Interviewer: The target is a histidine kinase from Desulfovibrionaceae, possibly a single domain of it: MIKRLLKYWRRWRDARRLERQIAPKVFVELSAELKDLARTASKVRHDEPEFQTRVTRIQKEMKQLGELAGKPEFRRLTTAKRLELRKSLLLSKAQLLESMHNAEPPTDTLQ

The starting design is a 67-residue minibinder: QSMEEREEMLMEMIEKLLKFMAKIEEKSSEGGGDEEEEELKKELEELLEELIEFFIYYLSFFFFFFQ

Structure prediction before any mutation:
Amino acid sequence: MIKRLLKYWRRWRDARRLERQIAPKVFVELSAELKDLARTASKVRHDEPEFQTRVTRIQKEMKQLGELAGKPEFRRLTTAKRLELRKSLLLSKAQLLESMHNAEPPTDTLQ
Amino acid sequence: QSMEEREEMLMEMIEKLLKFMAKIEEKSSEGGGDEEEEELKKELEELLEELIEFFIYYLSFFFFFFQ
Repeated sequence: MIKRLLKYWRRWRDARRLERQIAPKVFVELSAELKDLARTASKVRHDEPEFQTRVTRIQKEMKQLGELAGKPEFRRLTTAKRLELRKSLLLSKAQLLESMHNAEPPTDTLQ
Repeated sequence: QSMEEREEMLMEMIEKLLKFMAKIEEKSSEGGGDEEEEELKKELEELLEELIEFFIYYLSFFFFFFQ
């Protein structure tokens, strides 16, 4: 009996943790963060036209994703798909950060 | 399929879905709960899943186009 109660408690706790990790507001916040990061990347790599085009489009796309995630209907997206999306957004964040580290800040000349 | 074509397709899918959501939200305010509204919500689920699947696919190419 105690063992069964602990099992149900752990399942309830894990379900609540998962719900917080993939709540719609998490995607609103992630999309806003990525939008701001893309804007920063645009300033760091300001003299690269193809990069500028891409980060401008990413800003638009993250704005649109944030708007989508703010809609009540976003909750109809399955748990599995929200987890996949969260993983993809976090990976994109890491990749965008990496792209700025590889573009060393100007120190007069070469890096 | 070029990266520009993928980006345009993504933006079109998002815009279409947002308009569809606004339509459902309007119907829900007016009367809610009829069979037509439930059919629209099922279609919304399918479109949302398709869009997010495409979005995830799109994001998987993100780094390659920034190197």

Where do they meet?

Designer: Two binder helices lie against a mostly helical surface. The target offers a hydrophobic strip, including Phe51, Ile58, Leu65, Leu68, Phe74 and Leu77, bordered by charged residues such as Arg57, Glu61, Arg76 and Lys81. All structures and outcomes here are computed, and none is confirmed by experiment.

Interviewer: Each mutant is built on the best design so far, the baseline, and compared with it. What does Leu17→Phe do in the binder's first helix?

Designer: Predicted affinity falls. The ring touches target Leu68, as leucine does, but binder Met21 loses its contact with that residue. The extra bulk may disturb neighbouring packing.

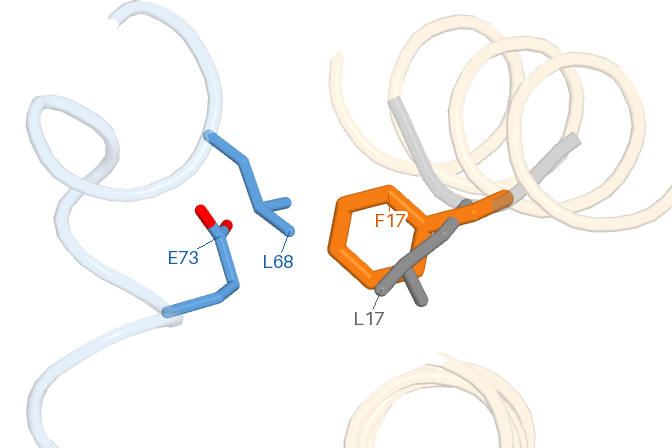
Leu17→Phe is shown with the old side chain gray, the new one orange, and target Leu68 and Glu73 blue. Here and below, any dashes link polar atoms that lie close in one sampled model; the text counts only contacts that most of the models share.

Interviewer: And Leu18→Ala with Phe63→Ile?

Designer: This mutant is predicted to bind far more weakly. In the baseline, Leu18 rests against target Glu67, Leu68 and Lys71, and Phe63, on the second helix, meets target Gln95. The mutant cannot be placed reliably, and neither mutation can be singled out.

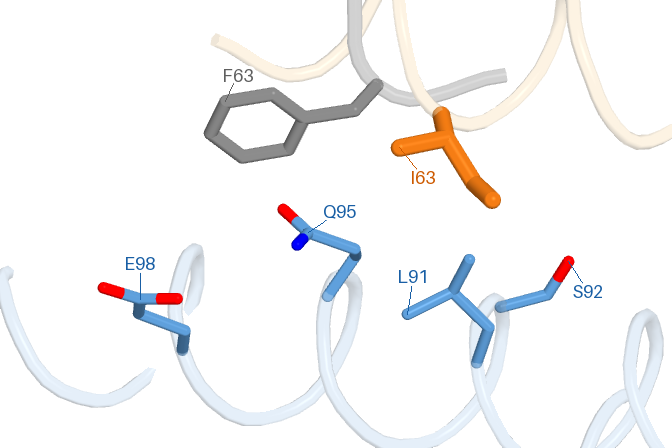
Phe63→Ile is shown with target Ser92 and Gln95.

Interviewer: What about Leu48→Phe, in the second helix?

Designer: Predicted affinity rises, and this becomes the baseline. The ring keeps leucine's contacts with target Leu68, Phe74 and Leu77 and reaches Lys71 and Glu73 too, suggesting that it fills this patch better. Binder Leu51 takes over from Leu17 and Met21 against target Leu68, and binder Glu53 gains a salt bridge to target Lys81.

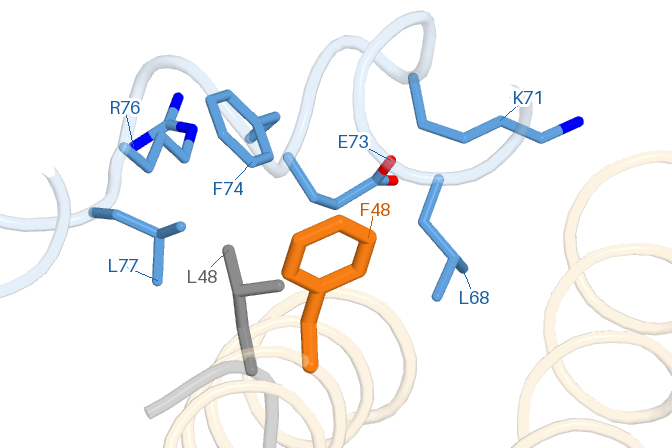
Leu48→Phe appears among target Leu68, Lys71, Glu73, Phe74 and Leu77.

Interviewer: How do Glu4→Tyr and Glu7→Ile fare together?

Designer: Predicted affinity decreases sharply. Early in the first helix, Glu7 forms a salt bridge with target Arg57, which Glu4 only grazes. Losing that charge pairing may matter, but the mutant's placement is too uncertain to tell.

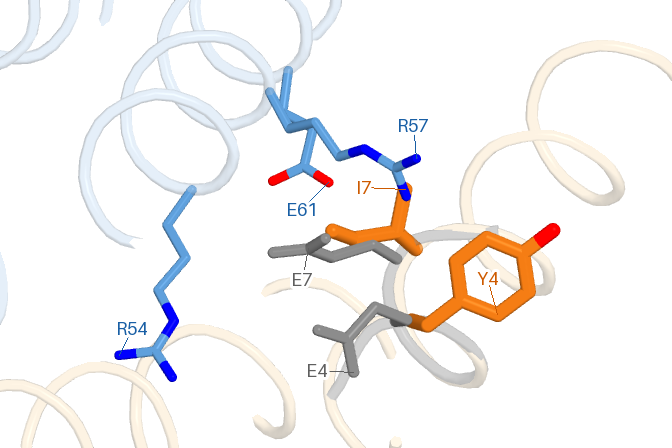
Glu4→Tyr and Glu7→Ile are drawn with target Arg54, Arg57 and Glu61.

Interviewer: And Met21→Leu, further along that helix?

Designer: It is expected to hurt badly. Both side chains touch target Lys71. Distant contacts shift, with binder Phe65 leaving target Ile58, but nothing local explains so large an effect.

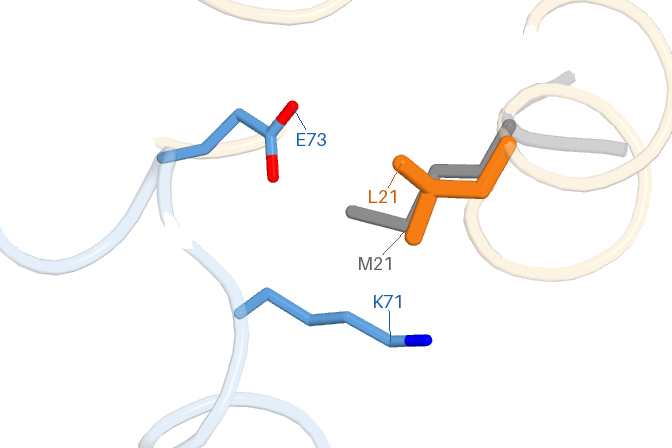
Met21→Leu appears with target Lys71 and Glu73.

Interviewer: What happens with Glu45→Tyr, in the second helix?

Designer: Predicted affinity is about unchanged, so the baseline stays. Tyrosine gives up the salt bridge to target Arg76 but lies against both Arg76 and Glu73. The added packing may offset the lost charge pair.

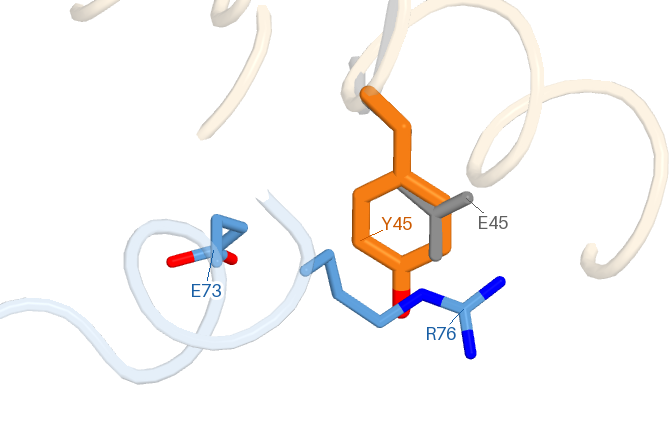
Glu45→Tyr is shown with target Glu73 and Arg76.

Interviewer: And Glu49→Ala, one turn along?

Designer: Predicted affinity falls steeply. Glutamate leans on target Leu77, which alanine hardly reaches, and binder Glu53 loses its packing against target Lys81. The length of the side chain may be useful here.

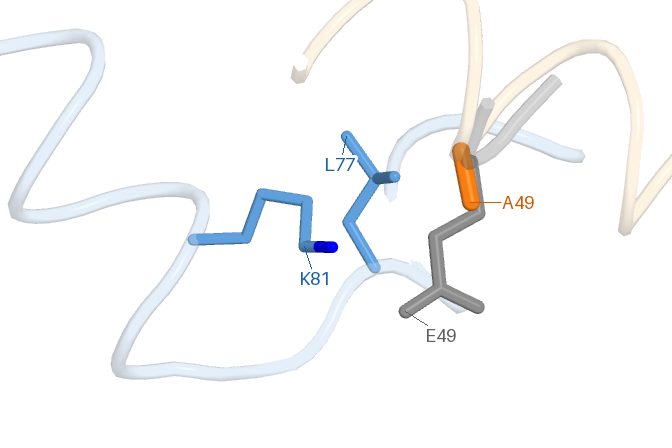
Glu49→Ala is drawn with target Leu77 and Lys81.

Interviewer: What of Leu10→Val with Phe62→Tyr?

Designer: The pair is expected to hurt greatly. In the baseline, Leu10 touches target Glu61, and Phe62 sits against target Ile58 and Ser92. A shorter chain or a buried hydroxyl could be costly, but there is no dependable model of the complex to consult.

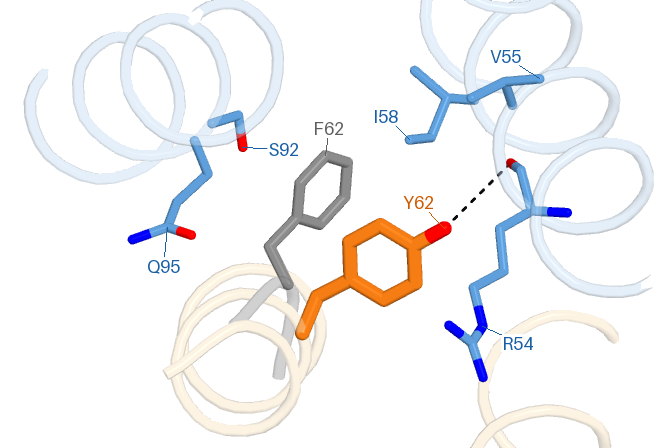
Phe62→Tyr appears with target Ile58, Ser92 and Gln95.

Interviewer: And Glu7→Arg alone?

Designer: It is predicted to bind much more weakly. No clear binding arrangement emerges, but the mutation puts a positive charge where glutamate pairs with target Arg57. That pairing seems to outweigh any repulsion between binder Glu7 and nearby target Glu61.

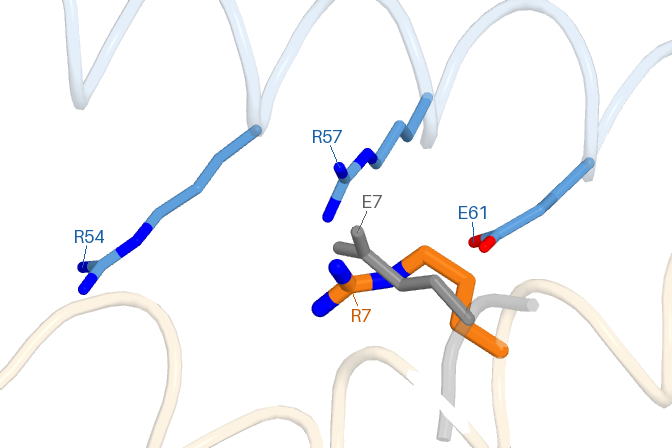
Glu7→Arg is shown with target Arg54, Arg57 and Glu61.

Interviewer: How about Ile52→Val with Phe65→Arg, both in the second helix?

Designer: Predicted affinity decreases greatly. Valine keeps isoleucine's contact with target Leu77 and trades Lys81 for Leu85. Arginine keeps phenylalanine's contacts with target Arg54 and Ile58, adding a backbone hydrogen bond with Arg54 and a salt bridge to Glu61. Packing lost elsewhere, including binder Ile56 against target Lys81, may contribute. New polar contacts do not guarantee a better prediction.

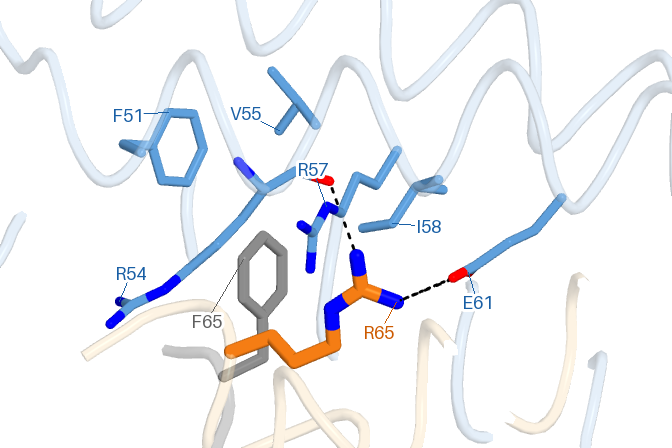
Phe65→Arg is drawn with target Arg54, Ile58 and Glu61.

Interviewer: What does Phe66→Trp do, near the binder's C-terminus?

Designer: There is a large fall in predicted affinity. Phenylalanine contacts target Phe51, Gln95, Leu96 and Ser99. Tryptophan keeps Phe51 and Ser99 but exchanges the others for Arg54, Val55 and Ile58, while binder Phe65 loses target Ile58. The bigger ring may not fit the original niche.

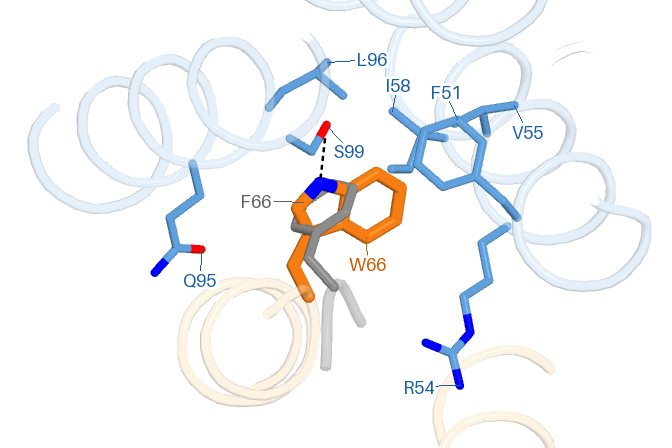
Phe66→Trp appears among target Phe51, Ile58, Leu96 and Ser99.

Interviewer: And Glu7→Pro with Glu53→Gly?

Designer: Much weaker binding is predicted. The mutations remove the acids that pair with target Arg57 and Lys81, and both proline and glycine tend to destabilize helices. Either effect could contribute, though the mutant's contacts are unresolved.

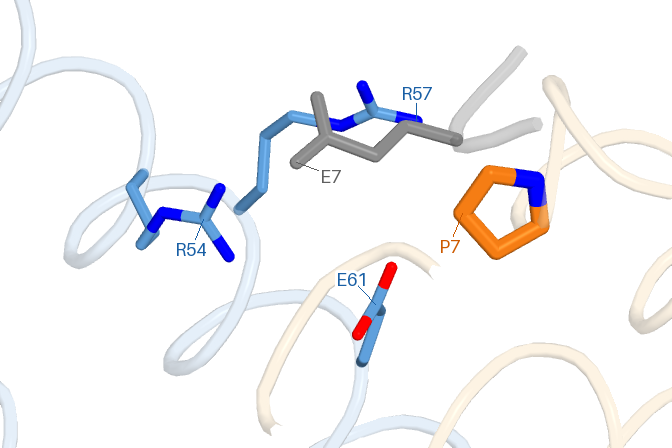
Glu7→Pro is shown with target Arg54, Arg57 and Glu61.

Interviewer: What about Glu45→Arg with Tyr58→Lys?

Designer: Predicted affinity falls a long way, and the binder has no trustworthy placement. Its Arg45 might repel target Arg76, formerly a salt-bridge partner, while its Lys58 replaces a tyrosine that lies against and hydrogen-bonds to target Glu61. Their shares cannot be separated.

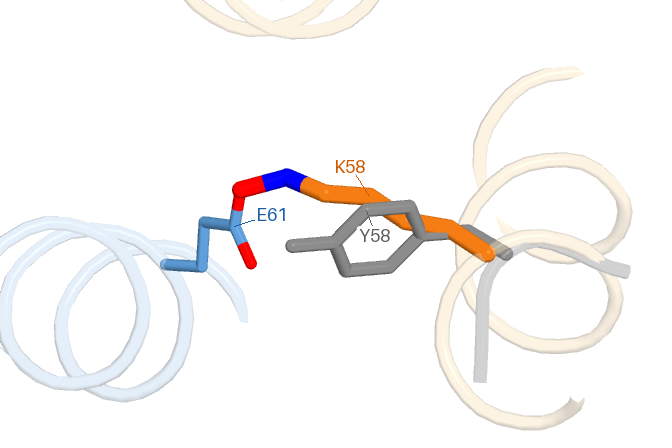
Tyr58→Lys is drawn with target Glu61.

Interviewer: And Phe66→Tyr?

Designer: That is expected to hurt severely. It adds only a hydroxyl to the ring beside target Phe51 and Leu96, yet leaves the bound structure uncertain. As with tryptophan, the niche may resist extra size or polarity.

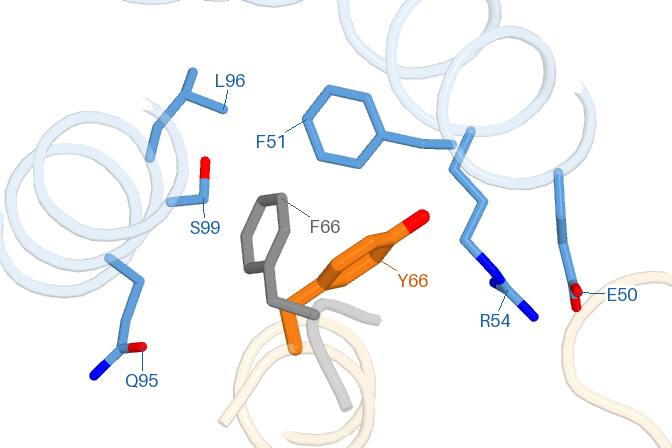
Phe66→Tyr appears with target Phe51, Gln95, Leu96 and Ser99.

Interviewer: What if Phe65→Leu accompanies Phe66→Tyr?

Designer: Predicted affinity again decreases sharply, with no reliable contacts to read. This also removes the ring lying on target Arg54 and Ile58, but Phe66→Tyr is costly alone, so leucine's effect is unknown.

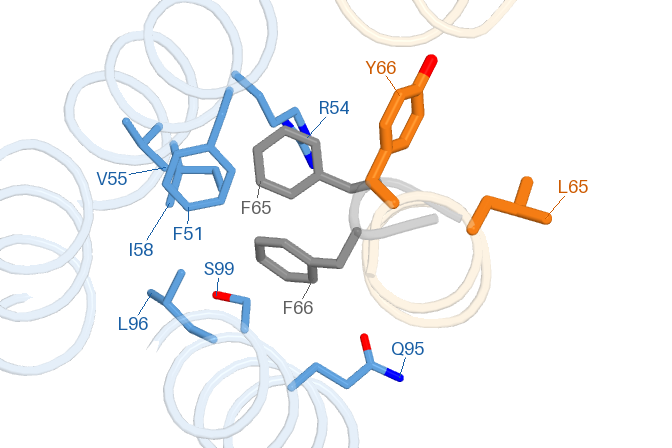
Phe65→Leu and Phe66→Tyr are shown with target Phe51, Arg54, Ile58 and Leu96.

Interviewer: How does Glu7→Leu with Glu49→Arg fare?

Designer: It is predicted to bind far more weakly. Leucine cannot form the salt bridge to target Arg57, and arginine brings positive charge near target Leu77, in a region rich in basic residues. Both explanations are tentative without a credible bound structure.

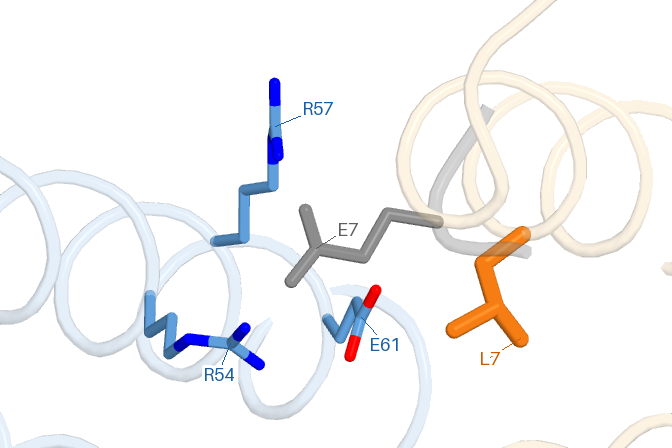
Glu7→Leu is drawn with target Arg54, Arg57 and Glu61.

Interviewer: And Glu7→Lys?

Designer: Predicted affinity falls heavily. The new contacts are uncertain, but the result matches arginine's and fits the idea that target Arg57 favors an acidic partner.

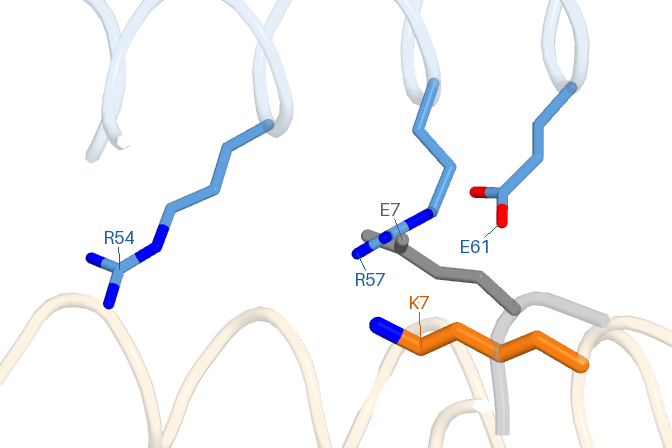
Glu7→Lys appears with target Arg54, Arg57 and Glu61.

Interviewer: What does Phe48→Ser do?

Designer: It is expected to hurt a great deal, and no convincing complex emerges. Small, polar serine presumably cannot fill the space the ring occupies among target Leu68, Phe74 and Leu77.

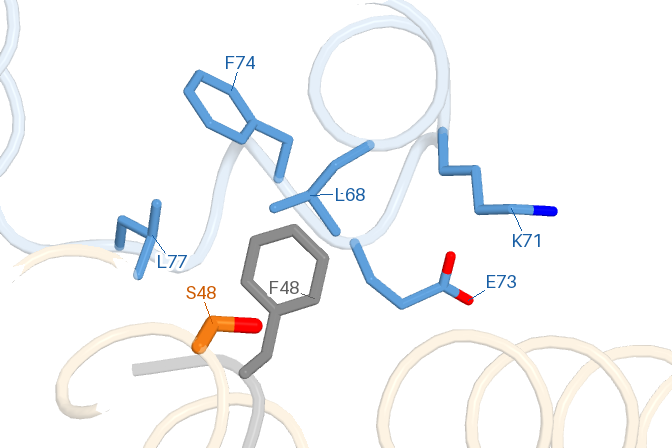
Phe48→Ser is shown with target Leu68, Phe74 and Leu77.

Interviewer: And Glu45→Phe with Phe55→Tyr?

Designer: This mutant is predicted to bind more tightly and becomes the baseline. Binder Phe45 gives up the salt bridge but spreads across target Glu73, Arg76 and Leu77. Binder Tyr55, midway along the second helix, stays against target Leu65 and swaps packing on Glu61 and Met62 for a hydrogen bond to the Glu61 backbone. Either mutation, or both, could account for the gain.

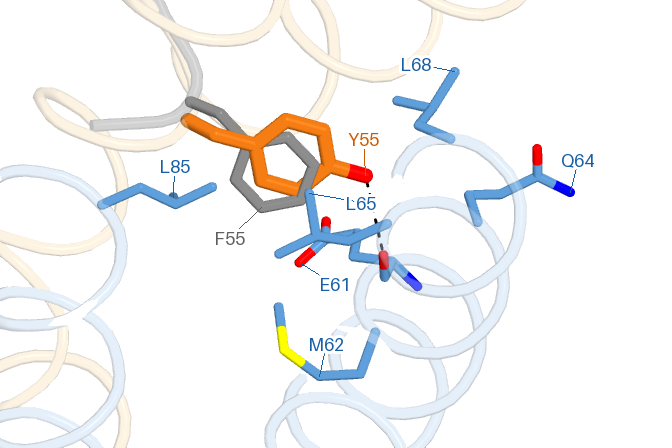
Phe55→Tyr is drawn with target Glu61, Met62 and Leu65.

Interviewer: Which design is best overall?

Designer: The one carrying Glu45→Phe, Leu48→Phe and Phe55→Tyr, whose predicted affinity is far above the starting design's: QSMEEREEMLMEMIEKLLKFMAKIEEKSSEGGGDEEEEELKKELFELFEELIEFYIYYLSFFFFFFQ

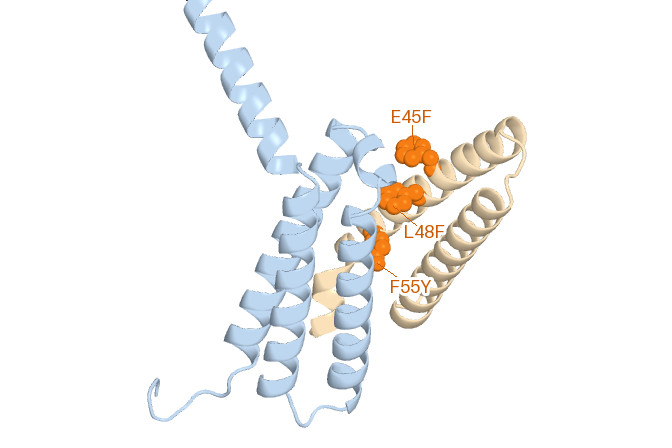
The whole final complex shows the target in pale blue and the binder in pale orange, with binder Phe45, Phe48 and Tyr55 as orange spheres.

Interviewer: So what does this target want from a binder?

Designer: The predictions favor a helix that lays aromatic side chains along the hydrophobic strip. The clearest cases are binder position 48, where phenylalanine beats leucine and far outdoes serine, and position 66, where it far outdoes tyrosine and tryptophan. Binder Phe45 and Tyr55 are favored as a pair, supplying packing and a hydrogen bond. Around that core, the predictions favor keeping Glu7 opposite target Arg57, along with the long side chains of binder Met21 and Glu49.

They argue against positive charge at binder position 7, a bulky ring at 17, small side chains at 48 or 49, and a larger or more polar ring at 66. Binder Glu53, Tyr58, Phe62, Phe63 and Phe65 also line the interface and look worth keeping, though that evidence comes only from paired mutations.